Mutating a nanobody against a sigma-70 family RNA polymerase sigma factor

The starting design was a nanobody modelled against a sigma-70 family sigma factor, a protein that helps bacterial RNA polymerase recognize promoters.

Target sequence: MTAREFLNRPFILNNKINDKKIKLGYYRELSCSVSSPGFEEHYSSNRNIKAPFERYLEKIDALEEELAEDYKKLEELRCELDSAIDLVEDPMEQMILRYRYIELKSMPEISVQMYYSLRWTKRLHRRALDSFERSHP

Starting nanobody: QVQLVEYGGGSVQAGGYLRLSCVASGSISSISKMGWYRQAPGKERELVASITSGGTTFYADSVKGRFTISRDNAKNTVYLQMNSLKPEDTAVYYCAALIKRGPPHLYWGQGTQVTVSS

The two are predicted to dock like this:
Amino acid sequence: MTAREFLNRPFILNNKINDKKIKLGYYRELSCSVSSPGFEEHYSSNRNIKAPFERYLEKIDALEEELAEDYKKLEELRCELDSAIDLVEDPMEQMILRYRYIELKSMPEISVQMYYSLRWTKRLHRRALDSFERSHP
Amino acid sequence: QVQLVEYGGGSVQAGGYLRLSCVASGSISSISKMGWYRQAPGKERELVASITSGGTTFYADSVKGRFTISRDNAKNTVYLQMNSLKPEDTAVYYCAALIKRGPPHLYWGQGTQVTVSS
């Protein structure tokens, strides 16, 4: 796993979380539009087949459970990154890695936060990645 | 908030020595790492040395063997002993403190001038 792949794991998971939140909203809307709970039971011989709105409620419950596990995993990834970034010797380089990969700030946002030009912020970020790679063979 | 004040700058002849100190005050229990940086005119600020709260040190290649960073926890002070000074060491020296908990933040002192004449 490359240093960039390792450091980007919270960002990737955060995007998956956001996608699931959108899907959850969609299923919640569908559950409000399907209100005939007994219809499928009348046409099925399988006692385990559930009404359409109950299937949406099951999907909602499943997504909420996945999201809870994803948030737990996100916190574990942030702790892992915190420990790995601690090995970088330069405090300025550590700070940019934390802003970028733990706080998930964009390079322009980091430049404003640190009071640097965008060009110098990008160069400092490159140096920080090189230092991180040296700390993690 | 953390405040940092540097002391000990000045002018010396090449081959001389200086000892810088940085006194920290405020929310100092949050500091995970402290460092000394320097900036010569027209150049970018560069790391000289750093020390963790646990005492682990790092030195830039240009100062290894000549400079020593240390700390006195009772006085909340970090020192930079600078030996065998060269004209190339002429710069403003800045103390910095990193807080990594919550939003990360790097605090700076105002700087102290070090001038090494040949």

Residues are numbered sequentially along each chain, without an antibody numbering scheme. All structures were computed, and every effect on binding reflects a model's judgment of the interface rather than a measurement.

The nanobody sat over the target's V88–D90 loop and the neighboring helices. Its K33, S50 and F58, with framework residues Y37 and L47, gathered around target V88 through M92. CDR3 lay along the target's M92–E103 stretch and reached across to D82 and D86. In the framework, W108 touched target M92, and E44 formed a salt bridge with target R123. Each mutant was built from, and compared with, the best design so far, called the working design.

1. The first mutant combined P104->I and L106->I in CDR3. P104 had rested against target R98, Y99 and E103, and L106 against target M92 and M95. Predicted affinity fell sharply, and the model could not place the nanobody reliably. Losing proline's rigid ring may have unsettled the loop, though either mutation could have been responsible.

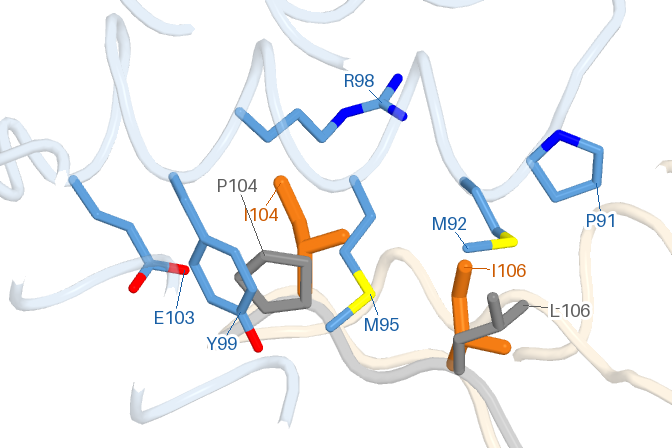
P104->I and L106->I near target M92, M95, R98 and Y99, with old side chains gray, new ones orange and target residues blue. Throughout, dashed lines are the polar contacts of just the one model drawn; the text counts only contacts that most of the models share.

2. Next came K33->N, L98->M, P104->F and L106->Q. In CDR1, K33 had hydrogen-bonded to the backbone of target V88 and E89. L98 had lain against target P91, Q94 and M95, beside the patches covered by P104 and L106. This mutant ranked far lower, with no dependable pose. Polar and greasy contacts had changed together, obscuring the cause.

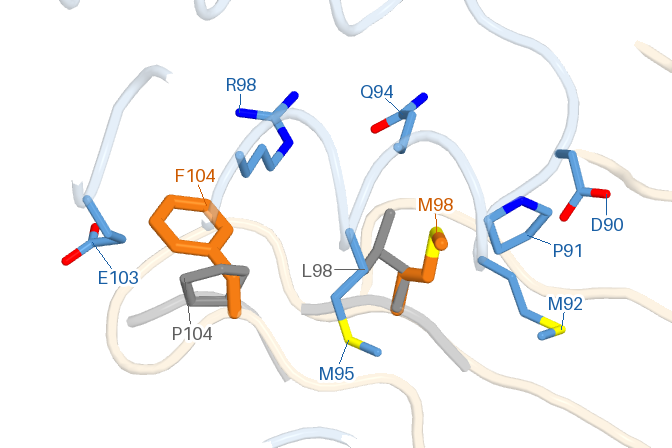
P104->F and L98->M, overlaid on the earlier design's pose, near target P91, M95, R98 and E103.

3. K33->F alone replaced the lysine that bonded to the target loop and touched P91. The calculation strongly disfavored it and found no convincing placement. Phenylalanine's ring cannot donate hydrogen bonds, so the loop's backbone carbonyls probably lost a partner they needed.

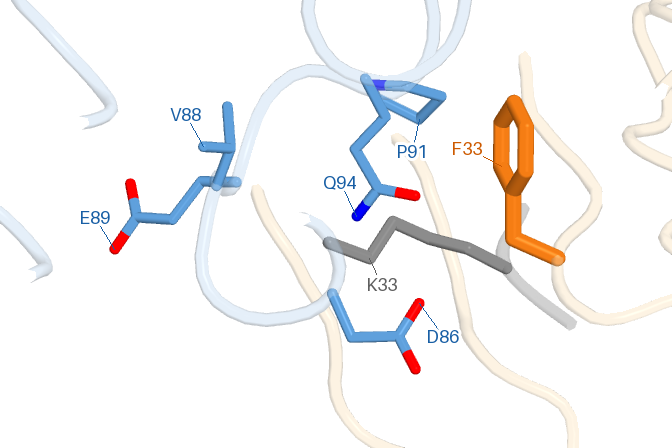
K33->F beside target V88, E89 and P91.

4. G102->T altered a glycine that grazed target E103, while L106->E altered the leucine on target M92 and M95. The result was a much poorer predicted binder with an uncertain pose. A charge against methionines was a plausible cost, as was the loss of glycine's flexibility.

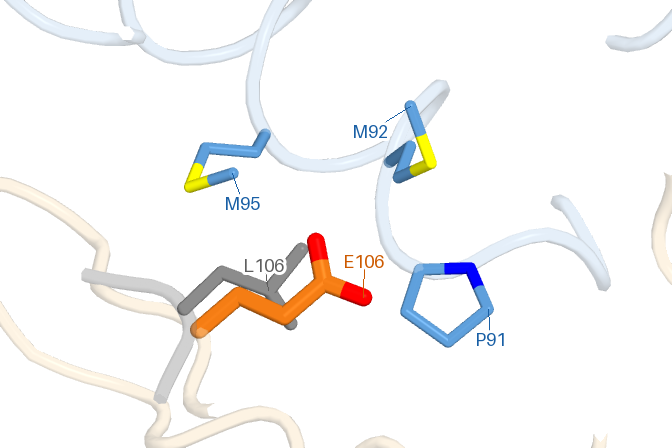
L106->E with target P91, M92 and M95.

5. K100->R changed a lysine that formed salt bridges with target D82 and D86 while lying close to target R98. Predicted binding was far weaker, and no reliable pose emerged. Positive charge alone was evidently insufficient. Arginine's broader tip may have fitted poorly between the aspartates and the target's own arginine.

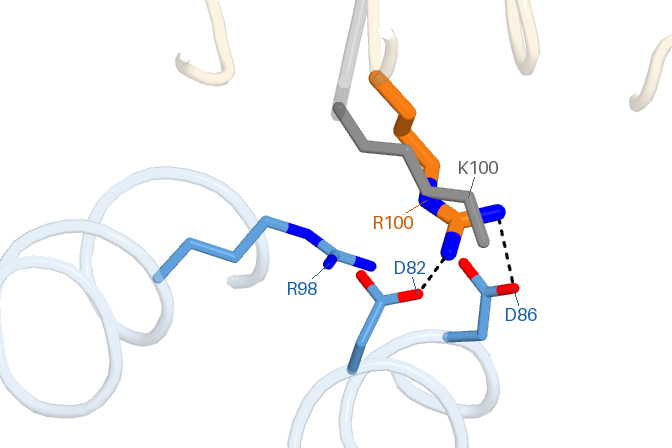
K100->R among target D82, D86 and R98.

6. F58->Y added a hydroxyl to the CDR2 ring lying against target E89. The mutant ranked higher and became the working design. Tyrosine kept the same contact and showed no new hydrogen bond, so the contacts did not explain the gain.

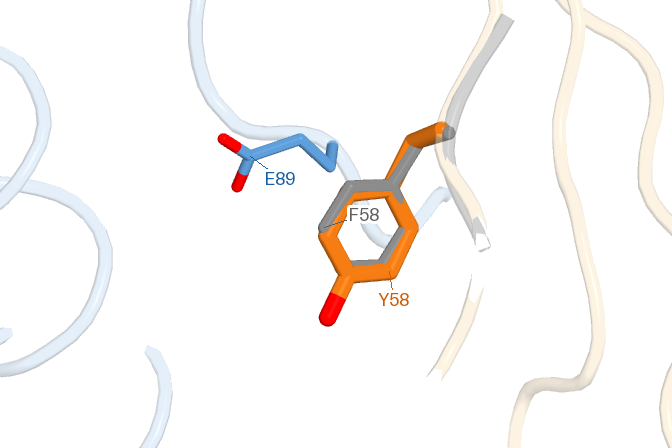
F58->Y next to target E89.

7. S32->N changed a residue with no lasting target contact, and K33->Y changed the lysine bonded to the loop backbone. Predicted affinity dropped steeply, leaving the pose unresolved. Given the earlier phenylalanine result, the ring at 33 was the likelier culprit, even with a hydroxyl attached.

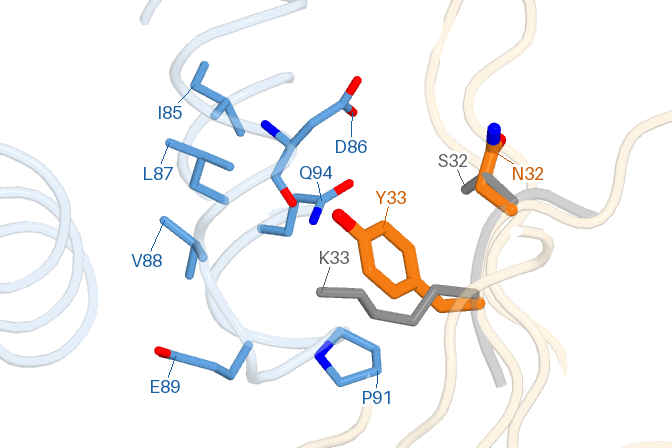
K33->Y and S32->N, superimposed on the earlier design's pose, near target V88, E89 and P91.

8. This mutant carried S50->T, L98->E, R101->Y and L106->N. S50 had hydrogen-bonded to target E89's backbone, R101 had formed a salt bridge with target D82, and the leucines had covered the target's P91–M95 patch. It was heavily disfavored by the calculation and lacked a trustworthy pose. Putting polar groups on that greasy patch may have hurt, as may removing the salt bridge.

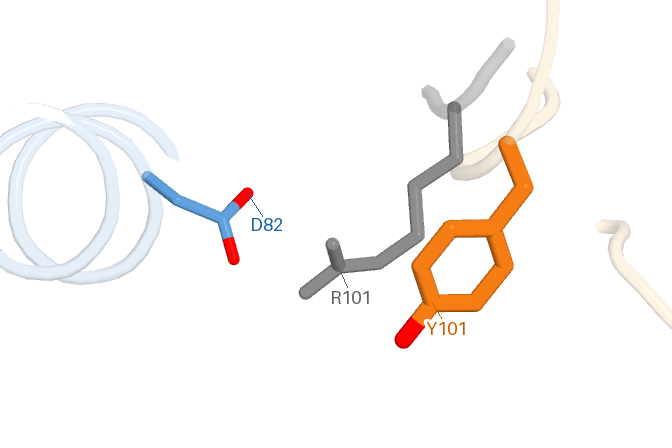
R101->Y, laid onto the earlier design's pose, with target D82.

9. L98->T and K100->T shortened the leucine on target P91, Q94 and M95 and the lysine paired with target D82 and D86. The pair ranked far lower, and the model settled on no clear placement. Threonine presumably offered too little reach at one or both sites, and it carried no charge for the aspartates.

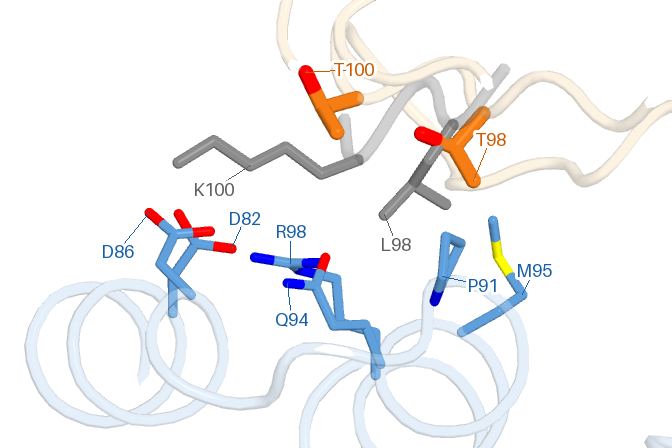
K100->T and L98->T facing target D82, D86, P91 and M95.

10. K33->R, at the lysine bonded to target V88 and E89, came with M34->T, at a residue without steady target contact. Predicted affinity rose, and both mutations entered the working design. R33 hydrogen-bonded to target D86's backbone and lay against E89 and P91, while T34 stayed off the target. The binder's Y37 and L106 gained contact with target P91 as L47 and S50 lost it. Arginine's longer reach may have helped, but its effect was not isolated.

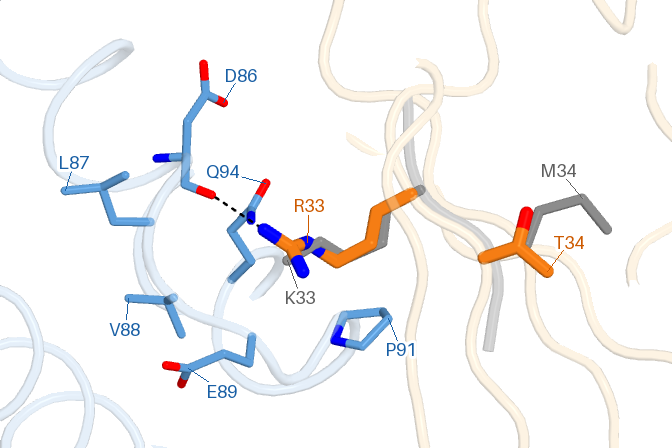
K33->R and M34->T near target D86, V88, E89 and P91.

11. L98->D and P104->G replaced the leucine on target P91, Q94 and M95 and the proline on target R98, Y99 and E103. This was a far poorer predicted binder, with no credible pose. Aspartate brought charge to a largely nonpolar site and glycine probably loosened CDR3, and either could have sufficed.

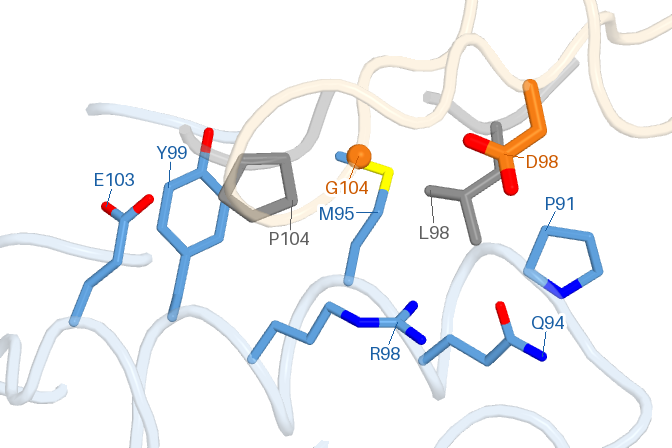
P104->G and L98->D along target P91, M95, R98 and Y99.

12. I28->T, Y58->W, R101->L and L106->V were made together. Neither I28 nor, by then, R101 touched the target steadily. Y58 lay on target E89, and L106 on target P91, M92 and M95. The calculation favored this mutant, which became the working design. W58 and V106 kept their predecessors' partners, and T28 and L101 made no steady contact. R33 added a hydrogen bond to target V88's backbone, L47 gained contact with target E89 and P91, and Y37 stopped packing against target M92. A closer fit around the loop may explain the gain, though no single mutation could be credited.

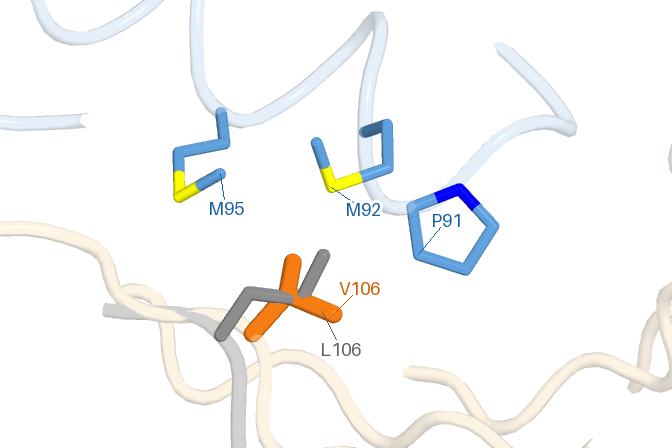
L106->V against target P91, M92 and M95.

13. P104->S alone replaced the proline that now touched target M95, R98, Y99 and E103. Predicted binding weakened greatly. Serine's backbone hydrogen-bonded to target Y99 and E103, but the residue packed only against R98. The extra hydrogen bond apparently could not make up for proline's snug fit and rigidity.

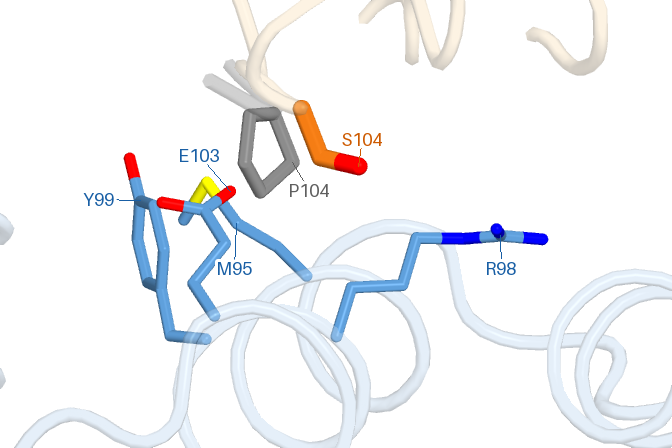
P104->S with target M95, R98, Y99 and E103.

14. W58->Y, L98->S, K100->Q and V106->I changed the ring on target E89, both residues on the P91–M95 patch, and the lysine paired with target D82 and D86. The mutant ranked much lower and could not be placed with confidence. Tyrosine had served at 58 before, so suspicion fell on the CDR3 mutations, which removed a charge and reshaped the nonpolar surface.

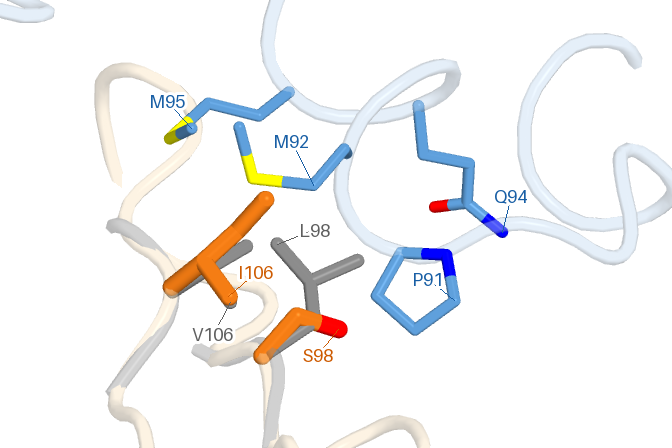
V106->I and L98->S, overlaid on the earlier design's pose, near target P91, M92, Q94 and M95.

15. R33->Y, L98->F, P103->G and P104->Y followed. R33 had bonded to the backbone of target D86 and V88, L98 and P104 had flanked target M95, and P103 had brushed target Y99. Predicted affinity plunged, with no stable placement. A ring at 33 had fared badly before, and the bulkier, proline-free CDR3 may have added to the damage.

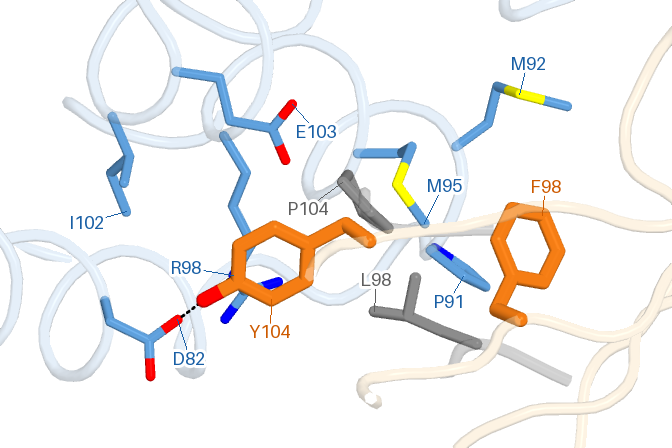
P104->Y and L98->F, with the earlier contact region around target P91, M95, R98 and E103.

16. G35->A added a methyl group where the binder just skimmed target P91, and L98->R replaced the leucine on target P91, Q94 and M95. The calculation strongly disfavored the pair and gave no reliable pose. Crowding near P91 or a charge on the greasy patch could have been the reason.

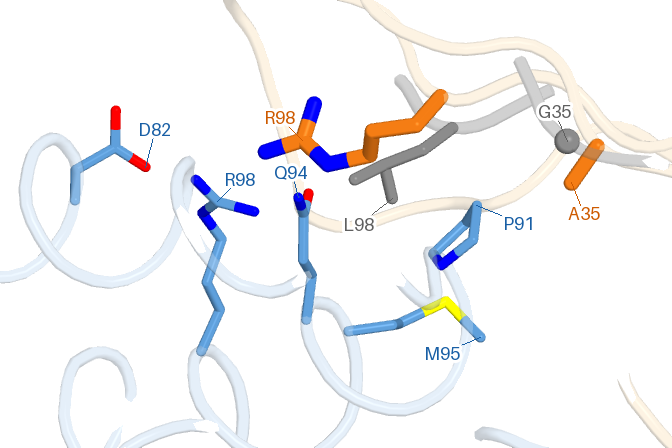
L98->R and G35->A near target P91, Q94, M95 and R98.

17. R33->K and S50->T changed residues bonded to the target backbone at D86, V88 and E89. With them came L98->A, on target P91, Q94 and M95, and G102->L, at the edge of target E103. The mutant ranked lower, though it kept a pose. K33 hydrogen-bonded to target V88, E89 and Q94, while T50 traded its hydrogen bond for contact with target P91, which Y37 lost. A98 only grazed P91, and L102 made no steady contact. Thinner packing at 98 was one likely cost among several.

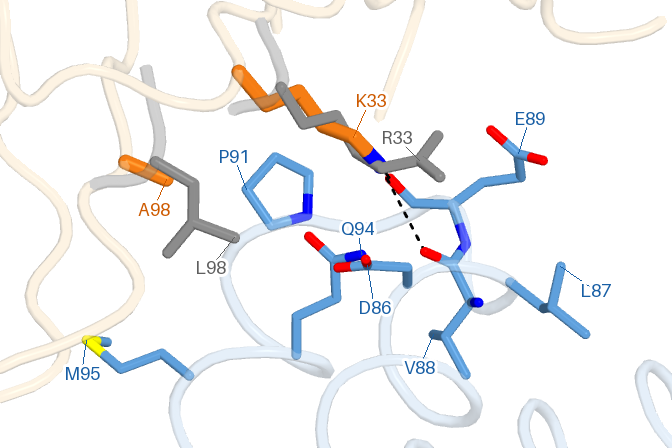
R33->K and L98->A near target D86, V88, E89, P91 and M95.

The best design overall was mutant 12, which ranked far above the start and had a confidently modelled interface. It carried I28->T, K33->R, M34->T, F58->W, R101->L and L106->V.

Final nanobody: QVQLVEYGGGSVQAGGYLRLSCVASGSTSSISRTGWYRQAPGKERELVASITSGGTTWYADSVKGRFTISRDNAKNTVYLQMNSLKPEDTAVYYCAALIKLGPPHVYWGQGTQVTVSS

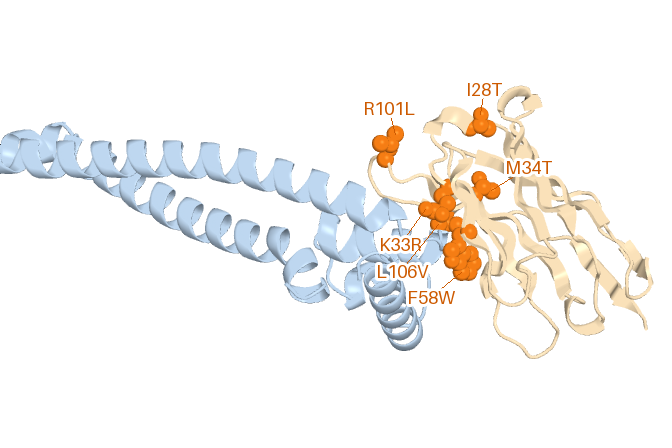
The whole final complex, with the target pale blue, the binder pale orange and side chains that differ from the start as orange spheres.

For this target, the predictions favored a long, positive hydrogen-bond donor at binder position 33, arginine or lysine, facing the backbone around target D86–E89. They favored an aromatic ring at 58 against target E89, where tyrosine outranked phenylalanine and the best design had tryptophan. The binder's Y37, L47 and S50 completed the grip on that loop, and E44 paired with target R123.

On the target's P91–M95 patch, the favored designs kept leucine at binder position 98, leucine or valine at 106, and W108. Lysine at 100, paired with target D82 and D86, and proline at 104, against target M95 through E103, had the most direct support in CDR3, since even lone swaps to arginine and serine, respectively, were strongly disfavored. The predictions argued against those swaps and against aromatic rings at 33. They also disfavored every mutant that replaced L98 or put a polar residue at 106, although those always came with other mutations.